Changes to an antibody Fv against a monooxygenase

The target, a monooxygenase: MSSTEEQAFDYVGIALGRSVEGDALAEALAEGEGVELVPQASYWEVKARGRLRLDFEELSEATGLDVDSELIQVLMSTYYGRMVNTDEAILLFHDPLEAMEYM

The starting Fv, numbered sequentially along each chain: VH: QVQLQESGPGLVAPSQSLSITCTVSGFSLTSNFVNWVRQPPGKGLEWLGMIFSKGREFYNSALKSRLSISKDNSKSQVFLKMNSLHTDDTARYYCARHERISLDYWGQGTTLTVSS VL: DIVLTQSPASLSASVGETVTITCRASGNLEGYVAWYQQKQGKSPQLLVYSAALLADGVPSRFSGSGSGTQYSLKINSLQPEDFGSYYCQHVSDGSLTFGGGTKLEIK

A model of the two together, with the target as the first chain:
Amino acid sequence: MSSTEEQAFDYVGIALGRSVEGDALAEALAEGEGVELVPQASYWEVKARGRLRLDFEELSEATGLDVDSELIQVLMSTYYGRMVNTDEAILLFHDPLEAMEYM
Amino acid sequence: QVQLQESGPGLVAPSQSLSITCTVSGFSLTSNFVNWVRQPPGKGLEWLGMIFSKGREFYNSALKSRLSISKDNSKSQVFLKMNSLHTDDTARYYCARHERISLDYWGQGTTLTVSS
Amino acid sequence: DIVLTQSPASLSASVGETVTITCRASGNLEGYVAWYQQKQGKSPQLLVYSAALLADGVPSRFSGSGSGTQYSLKINSLQPEDFGSYYCQHVSDGSLTFGGGTKLEIK
């Protein structure tokens, strides 16, 4: 496949570094409906089609960690999609209009 | 089961106002966007505007001064209003659900004729 | 303000032929492109979203492709029911734009 024949792409995702905390977050997120966990050499790729929600309270309960935006941003090496940071969650959107609703 | 249905006056005189109602079912207006699109006879599609889940509105810049979109979430209704009608506003008017950068479900449309 | 230019404006082709409809943009669309089919007297129906993803129930003879400022809809092995008009569409911040349309006639 070449760069001039664009493949369909409506995924959003984040790369979480391999660590006790990163593994726990990746596994917790993978329990979500439609969330795919892809192992890579040095990180977990966590992805979903269209939207991904990293809910702080739900993740804290699932992992036993005190999950907030700061912890996720420390563990995250990169992401793709339109990111929105709220008091309750980090959100990723493929559709820019969906992200725009939070601006 | 997703459905959208437009209803409007059919015939309106020039300089008057248009009001069209889009009634939806099978989805919630609190979690979906709705767009308005029109099509003059024998011509292409023209986007008019949209209303977001939380009620933010966007309009075609060329028509913005004459358009108003609102909704009633509890009645599952979206409203299009257009002022200062002229014969060029004669068209079929559609509402459509926004999903993933596209309009995945459309109503049947309702025809507006602007004529004296 | 992104402008979408569809070509051709009209097209005649025989059943079994392959046709391609092009949508060109005045700026980068980032793959935020959809394609619609509209049969005479009917509402538009979504064919392709996100440049290349087929909507549910759309036959595999339809395909979308492209990147940057140019996108295409291809119809392989044209069937009689494919007669109608085709529109591309782009979404940007706070707006949605349609191309001018392509009328496909079967001969």

Every structure and outcome here is a computed view of the interface, not a laboratory measurement.

The first mutant combines heavy His98Tyr and Ile101Thr. His98 hydrogen-bonds to target Asp95 and rests against Leu97, while heavy Ile101 covers target His94 and Asp95. The pair makes the Fv bind far better in the prediction, and both changes are kept. Heavy Tyr98 retains the hydrogen bond and also lies against target Asp95, which heavy Thr101 still holds through its backbone. A snugger, more polar setting for that aspartate may explain the gain, though neither change is tested alone.

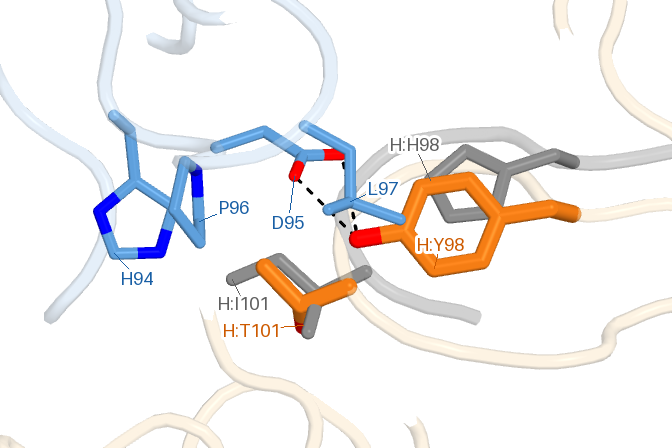
Heavy His98Tyr and Ile101Thr beside target His94 to Leu97, with old side chains gray, new ones orange and target residues blue. Dashes in these pictures mark polar contacts in a single prediction; some don't hold up in repeat predictions, and the text doesn't count them.

Heavy Tyr98Thr replaces that ring against target Asp95 and Leu97, and light Gly94Ser alters a residue that grazes target Leu97 and Met100. When these are introduced, the modelled complex is much weaker. Both new side chains hardly reach the target, so threonine is probably too short to stand in for tyrosine.

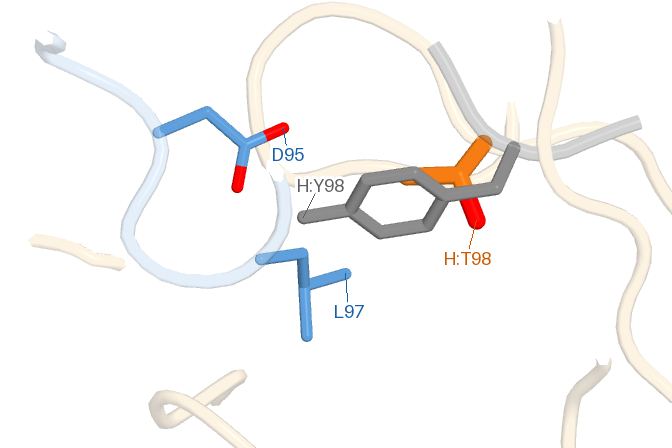
Heavy Tyr98Thr with target Asp95 and Leu97.

Next come heavy Arg100Tyr, light Tyr32Leu and light Ala51Val. The arginine only brushes target Asp95, the tyrosine hydrogen-bonds to target Arg82 and the His94 backbone, and the alanine meets target Phe9. Computed binding is tighter, and all three join the best design so far. Heavy Tyr100 hydrogen-bonds to target Asp10 and lies against Gly50, His94 and Asp95. Light Leu32 gives up the hydrogen bonds but stays against target His94 and Pro96, and light Val51 remains on target Phe9. The newly engaged patch plausibly outweighs the lost bonds.

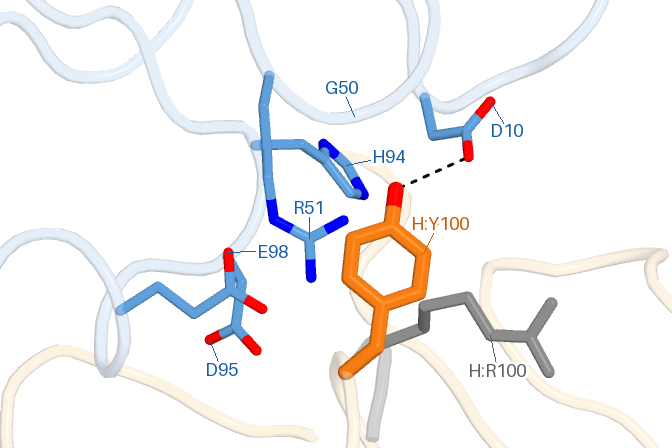
Heavy Arg100Tyr among target Asp10, Gly50, His94 and Asp95.

In the light chain, Val51Gly, Ser92Asp and Asp93Gln change, respectively, a contact with target Phe9, a glancing approach to Pro96 and Leu97, and a salt bridge to Arg82. They leave predicted binding about the same and are not kept. The salt bridge goes and light Gly51 scarcely reaches target Phe9, but light Tyr71 now meets that ring, perhaps compensating in part.

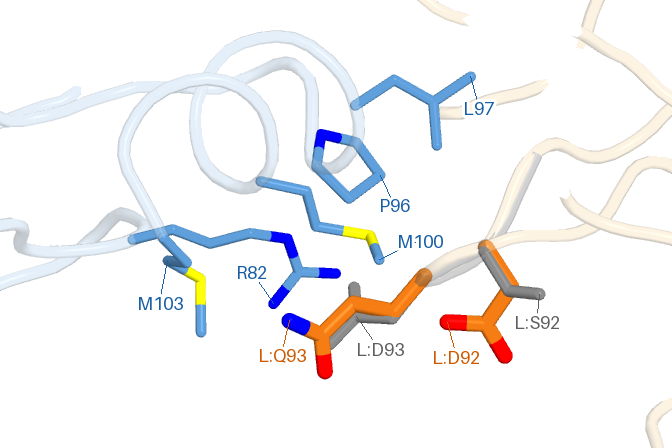
Light Ser92Asp and Asp93Gln near target Arg82, Pro96, Leu97 and Met100.

Heavy Ser53Asp is paired with light Leu32Gln. The serine holds target Glu101 through both backbone and side chain, and the leucine sits against target His94 and Pro96. With these in place, the predicted complex is weaker. Light Gln32 adds hydrogen bonds to target His94, but heavy Asp53 loses those to target Glu101 and puts two carboxylates close together. That repulsion is the likely cost.

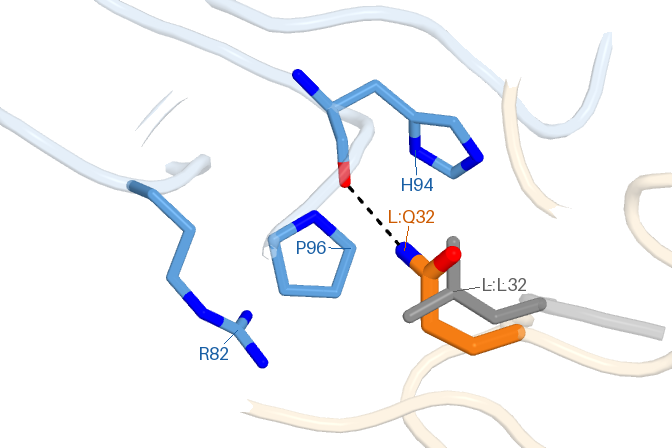
Light Leu32Gln with target Arg82, His94 and Pro96.

Another mutant carries heavy Phe33Tyr, heavy Tyr100Asn and light Val91Leu. On the target, the phenylalanine touches Leu97 and Glu101, the tyrosine occupies the Asp10 patch, and the valine meets Pro96 and Leu97. The calculation gives far weaker binding. Heavy Tyr33 gains hydrogen bonds and light Leu91 keeps its neighbours, but heavy Asn100 only skims target Asp95. Vacating the patch seems to cost more than the new bonds return.

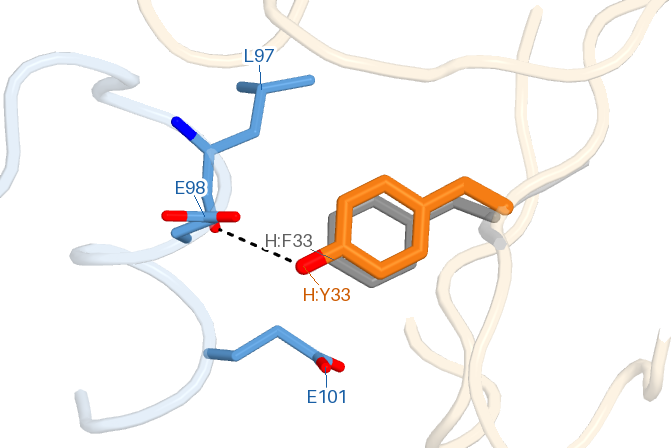
Heavy Phe33Tyr with target Leu97, Glu98 and Glu101.

Heavy Phe52Leu changes a ring spanning target Leu97, Met100 and Glu101, and light Gly31Asn a residue just within reach of target His94. Together they are predicted to make the Fv bind better, and both are carried forward. Light Asn31 lies against target Phe9 and hydrogen-bonds to its backbone. Heavy Leu52 retains only target Glu101, while nearby heavy Arg56 now bonds to the backbone of target Met100 and Met103. Either set of new backbone bonds could account for the gain.

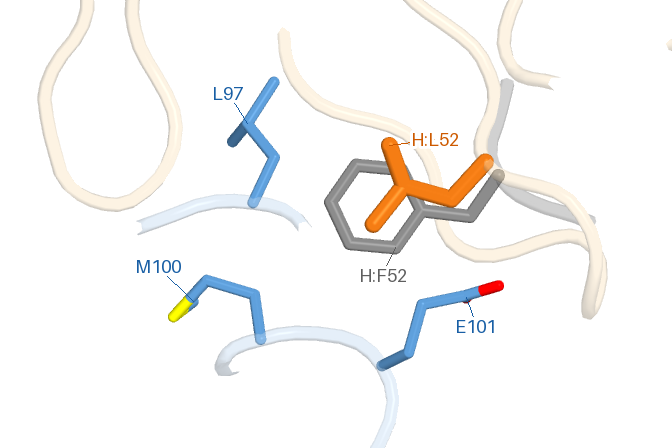
Heavy Phe52Leu with target Leu97, Met100 and Glu101.

Light Val91Tyr and Gly94Val follow, where the valine rests on target Pro96 and Leu97 and the glycine grazes Leu97 and Met100. Once they are introduced, the modelled complex is much weaker. Light Tyr91 contacts target Asp95 and Pro96 but leaves Leu97, and light Val94 finds no lasting partner. This loop may have little room for added bulk.

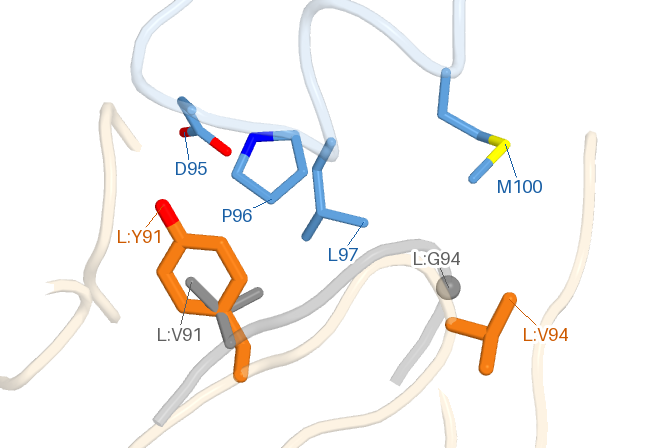
Light Val91Tyr and Gly94Val near target Asp95, Pro96, Leu97 and Met100.

Heavy Tyr98Arg replaces the ring on target Asp95 and Leu97, alongside light Val51Ile at the contact with target Phe9. Computed binding is far weaker. The Fv cannot be placed reliably on the target, so there are no contacts to interpret. Arginine might look a natural partner for aspartate, but it is the more drastic change and the likelier suspect.

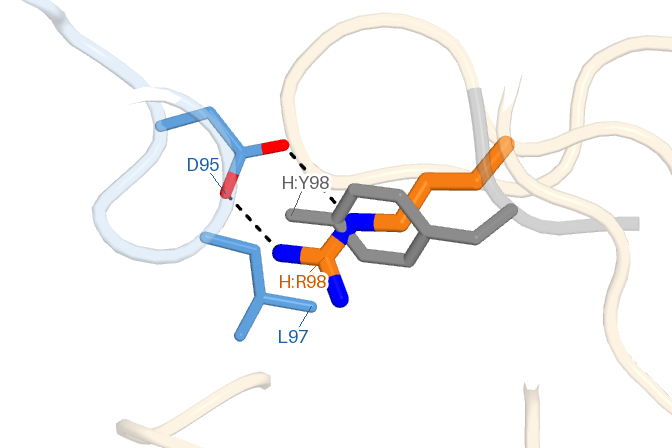
Heavy Tyr98Arg with target Asp95 and Leu97.

Heavy Tyr98Asn and Tyr100Met change both rings around target Asp95, while light Asp93Tyr changes the salt-bridge partner of target Arg82. The three make the Fv bind far worse in the model. Heavy Asn98 makes only marginal contact, and heavy Met100 keeps target Gly50 and His94 but loses Asp10 and Asp95. Light Tyr93 spreads over target Pro96, Met100 and Met103, apparently too little to replace the lost polar interactions.

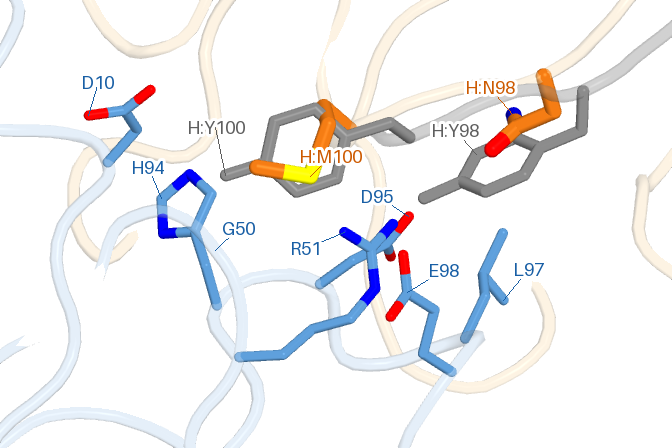
Heavy Tyr98Asn and Tyr100Met among target Asp10, Gly50, His94, Asp95 and Leu97.

Heavy Phe58Trp enlarges a ring touching target Met100, and light Asp93Leu again replaces the partner of target Arg82. With both introduced, the complex is predicted to be weaker. The tryptophan stays on target Met100, and the leucine meets target Pro96 and Met100. The salt bridge is gone, as is the bond from heavy Arg56 to the target Met100 backbone, and hydrophobic contact seems a poor exchange for them.

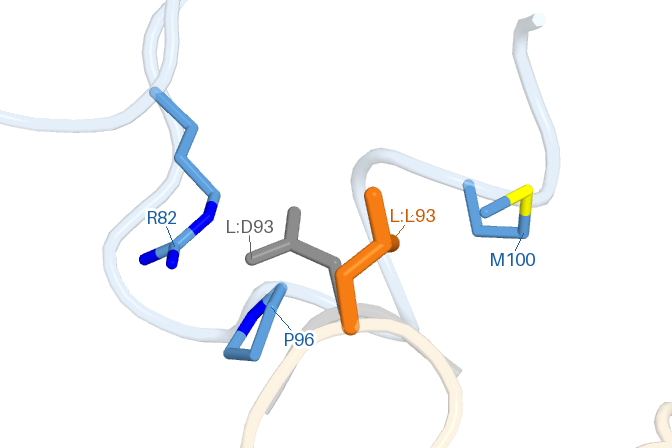
Light Asp93Leu with target Arg82, Pro96 and Met100.

Heavy Leu52Tyr and light Val51Gln alter residues lying against target Glu101 and Phe9, respectively. The computed result is weaker binding. The glutamine keeps its contact, and the tyrosine reaches target Leu97 and Met100, even hydrogen-bonding to the Leu97 backbone. However, heavy Ser53 and Lys54 lose their backbone bonds to target Glu101, suggesting that the larger ring disturbs its own loop's grip.

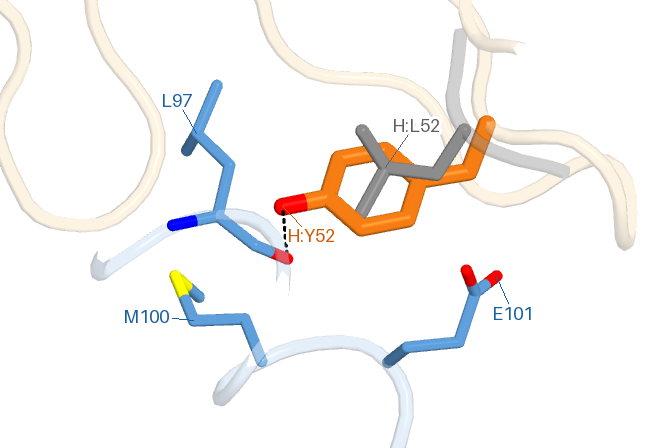
Heavy Leu52Tyr with target Leu97, Met100 and Glu101.

Heavy Tyr100Arg returns the ring on the target's Asp10 patch to the starting residue, and light Ser92Arg changes a side chain at the fringe of target Pro96 and Leu97. These are expected to make the Fv bind far worse. Neither arginine engages the target appreciably, and light Asn31 loses its bond to the target Phe9 backbone. Positive charge appears to be no substitute for the ring, even near two aspartates.

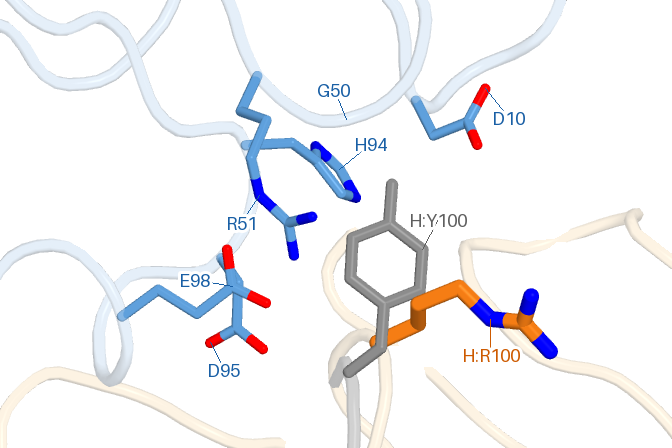
Heavy Tyr100Arg among target Asp10, Gly50, His94 and Asp95.

Heavy Tyr100Asn is now combined with light Leu32Gly and Ser92Asp. On the target, the tyrosine covers the Asp10 patch, the leucine meets His94 and Pro96, and the serine skims Pro96 and Leu97. With these changes, the modelled complex is much weaker. None of the new residues makes substantial contact, and light Asn31 leaves target Phe9. Stripping two side chains from around target His94 probably loosens this whole side.

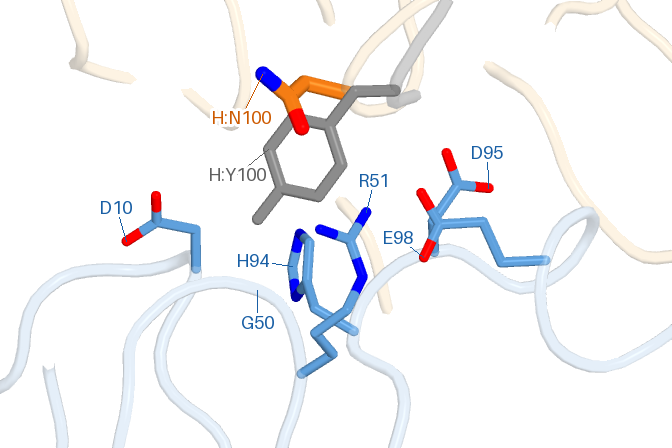
Heavy Tyr100Asn among target Asp10, Gly50, His94 and Asp95.

Heavy Leu52Gly, heavy Phe58Met and light Val91Ala change the contacts with target Glu101, Met100, and Pro96 with Leu97, respectively. Computed binding is weaker. The methionine still touches target Met100, but the glycine and alanine hardly reach the surface, and heavy Lys54 no longer rests against target Glu101. Lost packing is the likely reason.

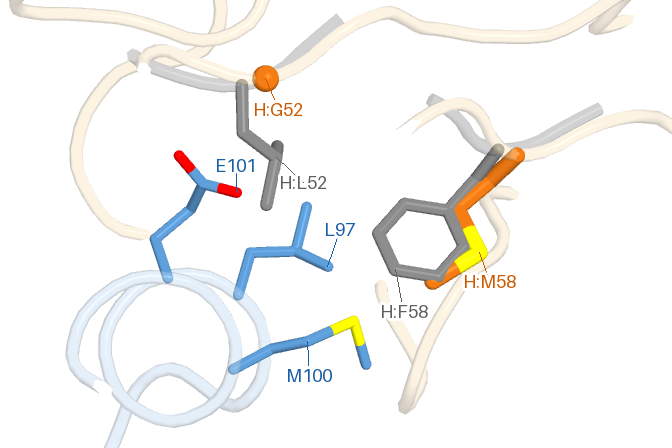
Heavy Leu52Gly and Phe58Met with target Leu97, Met100 and Glu101.

The best design overall carries heavy Phe52Leu, His98Tyr, Arg100Tyr and Ile101Thr with light Gly31Asn, Tyr32Leu and Ala51Val. It is predicted to bind far better than the start, with a confidently modelled interface.

Its sequence: VH: QVQLQESGPGLVAPSQSLSITCTVSGFSLTSNFVNWVRQPPGKGLEWLGMILSKGREFYNSALKSRLSISKDNSKSQVFLKMNSLHTDDTARYYCARYEYTSLDYWGQGTTLTVSS VL: DIVLTQSPASLSASVGETVTITCRASGNLENLVAWYQQKQGKSPQLLVYSVALLADGVPSRFSGSGSGTQYSLKINSLQPEDFGSYYCQHVSDGSLTFGGGTKLEIK

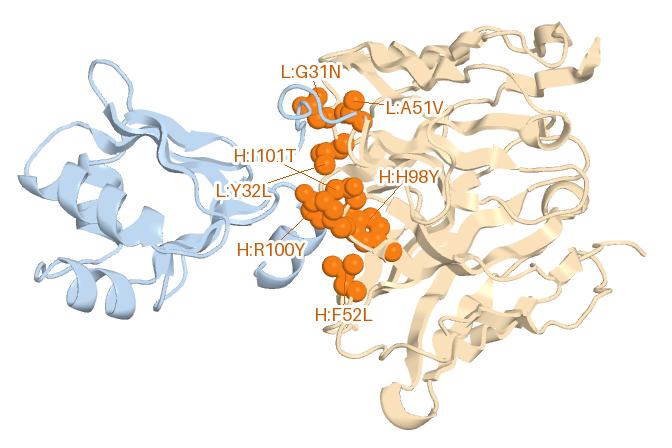
The final complex, with the target pale blue, the Fv pale orange and side chains that differ from the start as orange spheres.

The predictions favor, above all, tyrosines at heavy 98 and 100, which combine ring packing with hydrogen bonds to target Asp95 and Asp10, supported by the backbone of heavy Thr101. Every mutant that replaces either tyrosine fares far worse, although each also carries other changes. Around this core, they favor a mid-sized leucine at heavy 52, heavy Ser53 and Lys54 holding target Glu101, and heavy Arg56 reaching the target backbone. Heavy Phe33 and Phe58 and light Leu32 and Val91 supply hydrophobic cover for target Pro96, Leu97 and Met100, and light Asn31 suits target Phe9. Light Glu30 and Asp93 pair with target Arg82, though one mutant loses the latter bridge at no evident cost.

The same predictions argue against an acid beside target Glu101, against much larger or smaller side chains at light 91, and against tyrosine or glycine at heavy 52. Contacts gained elsewhere do not make up for losing the rings around target Asp95.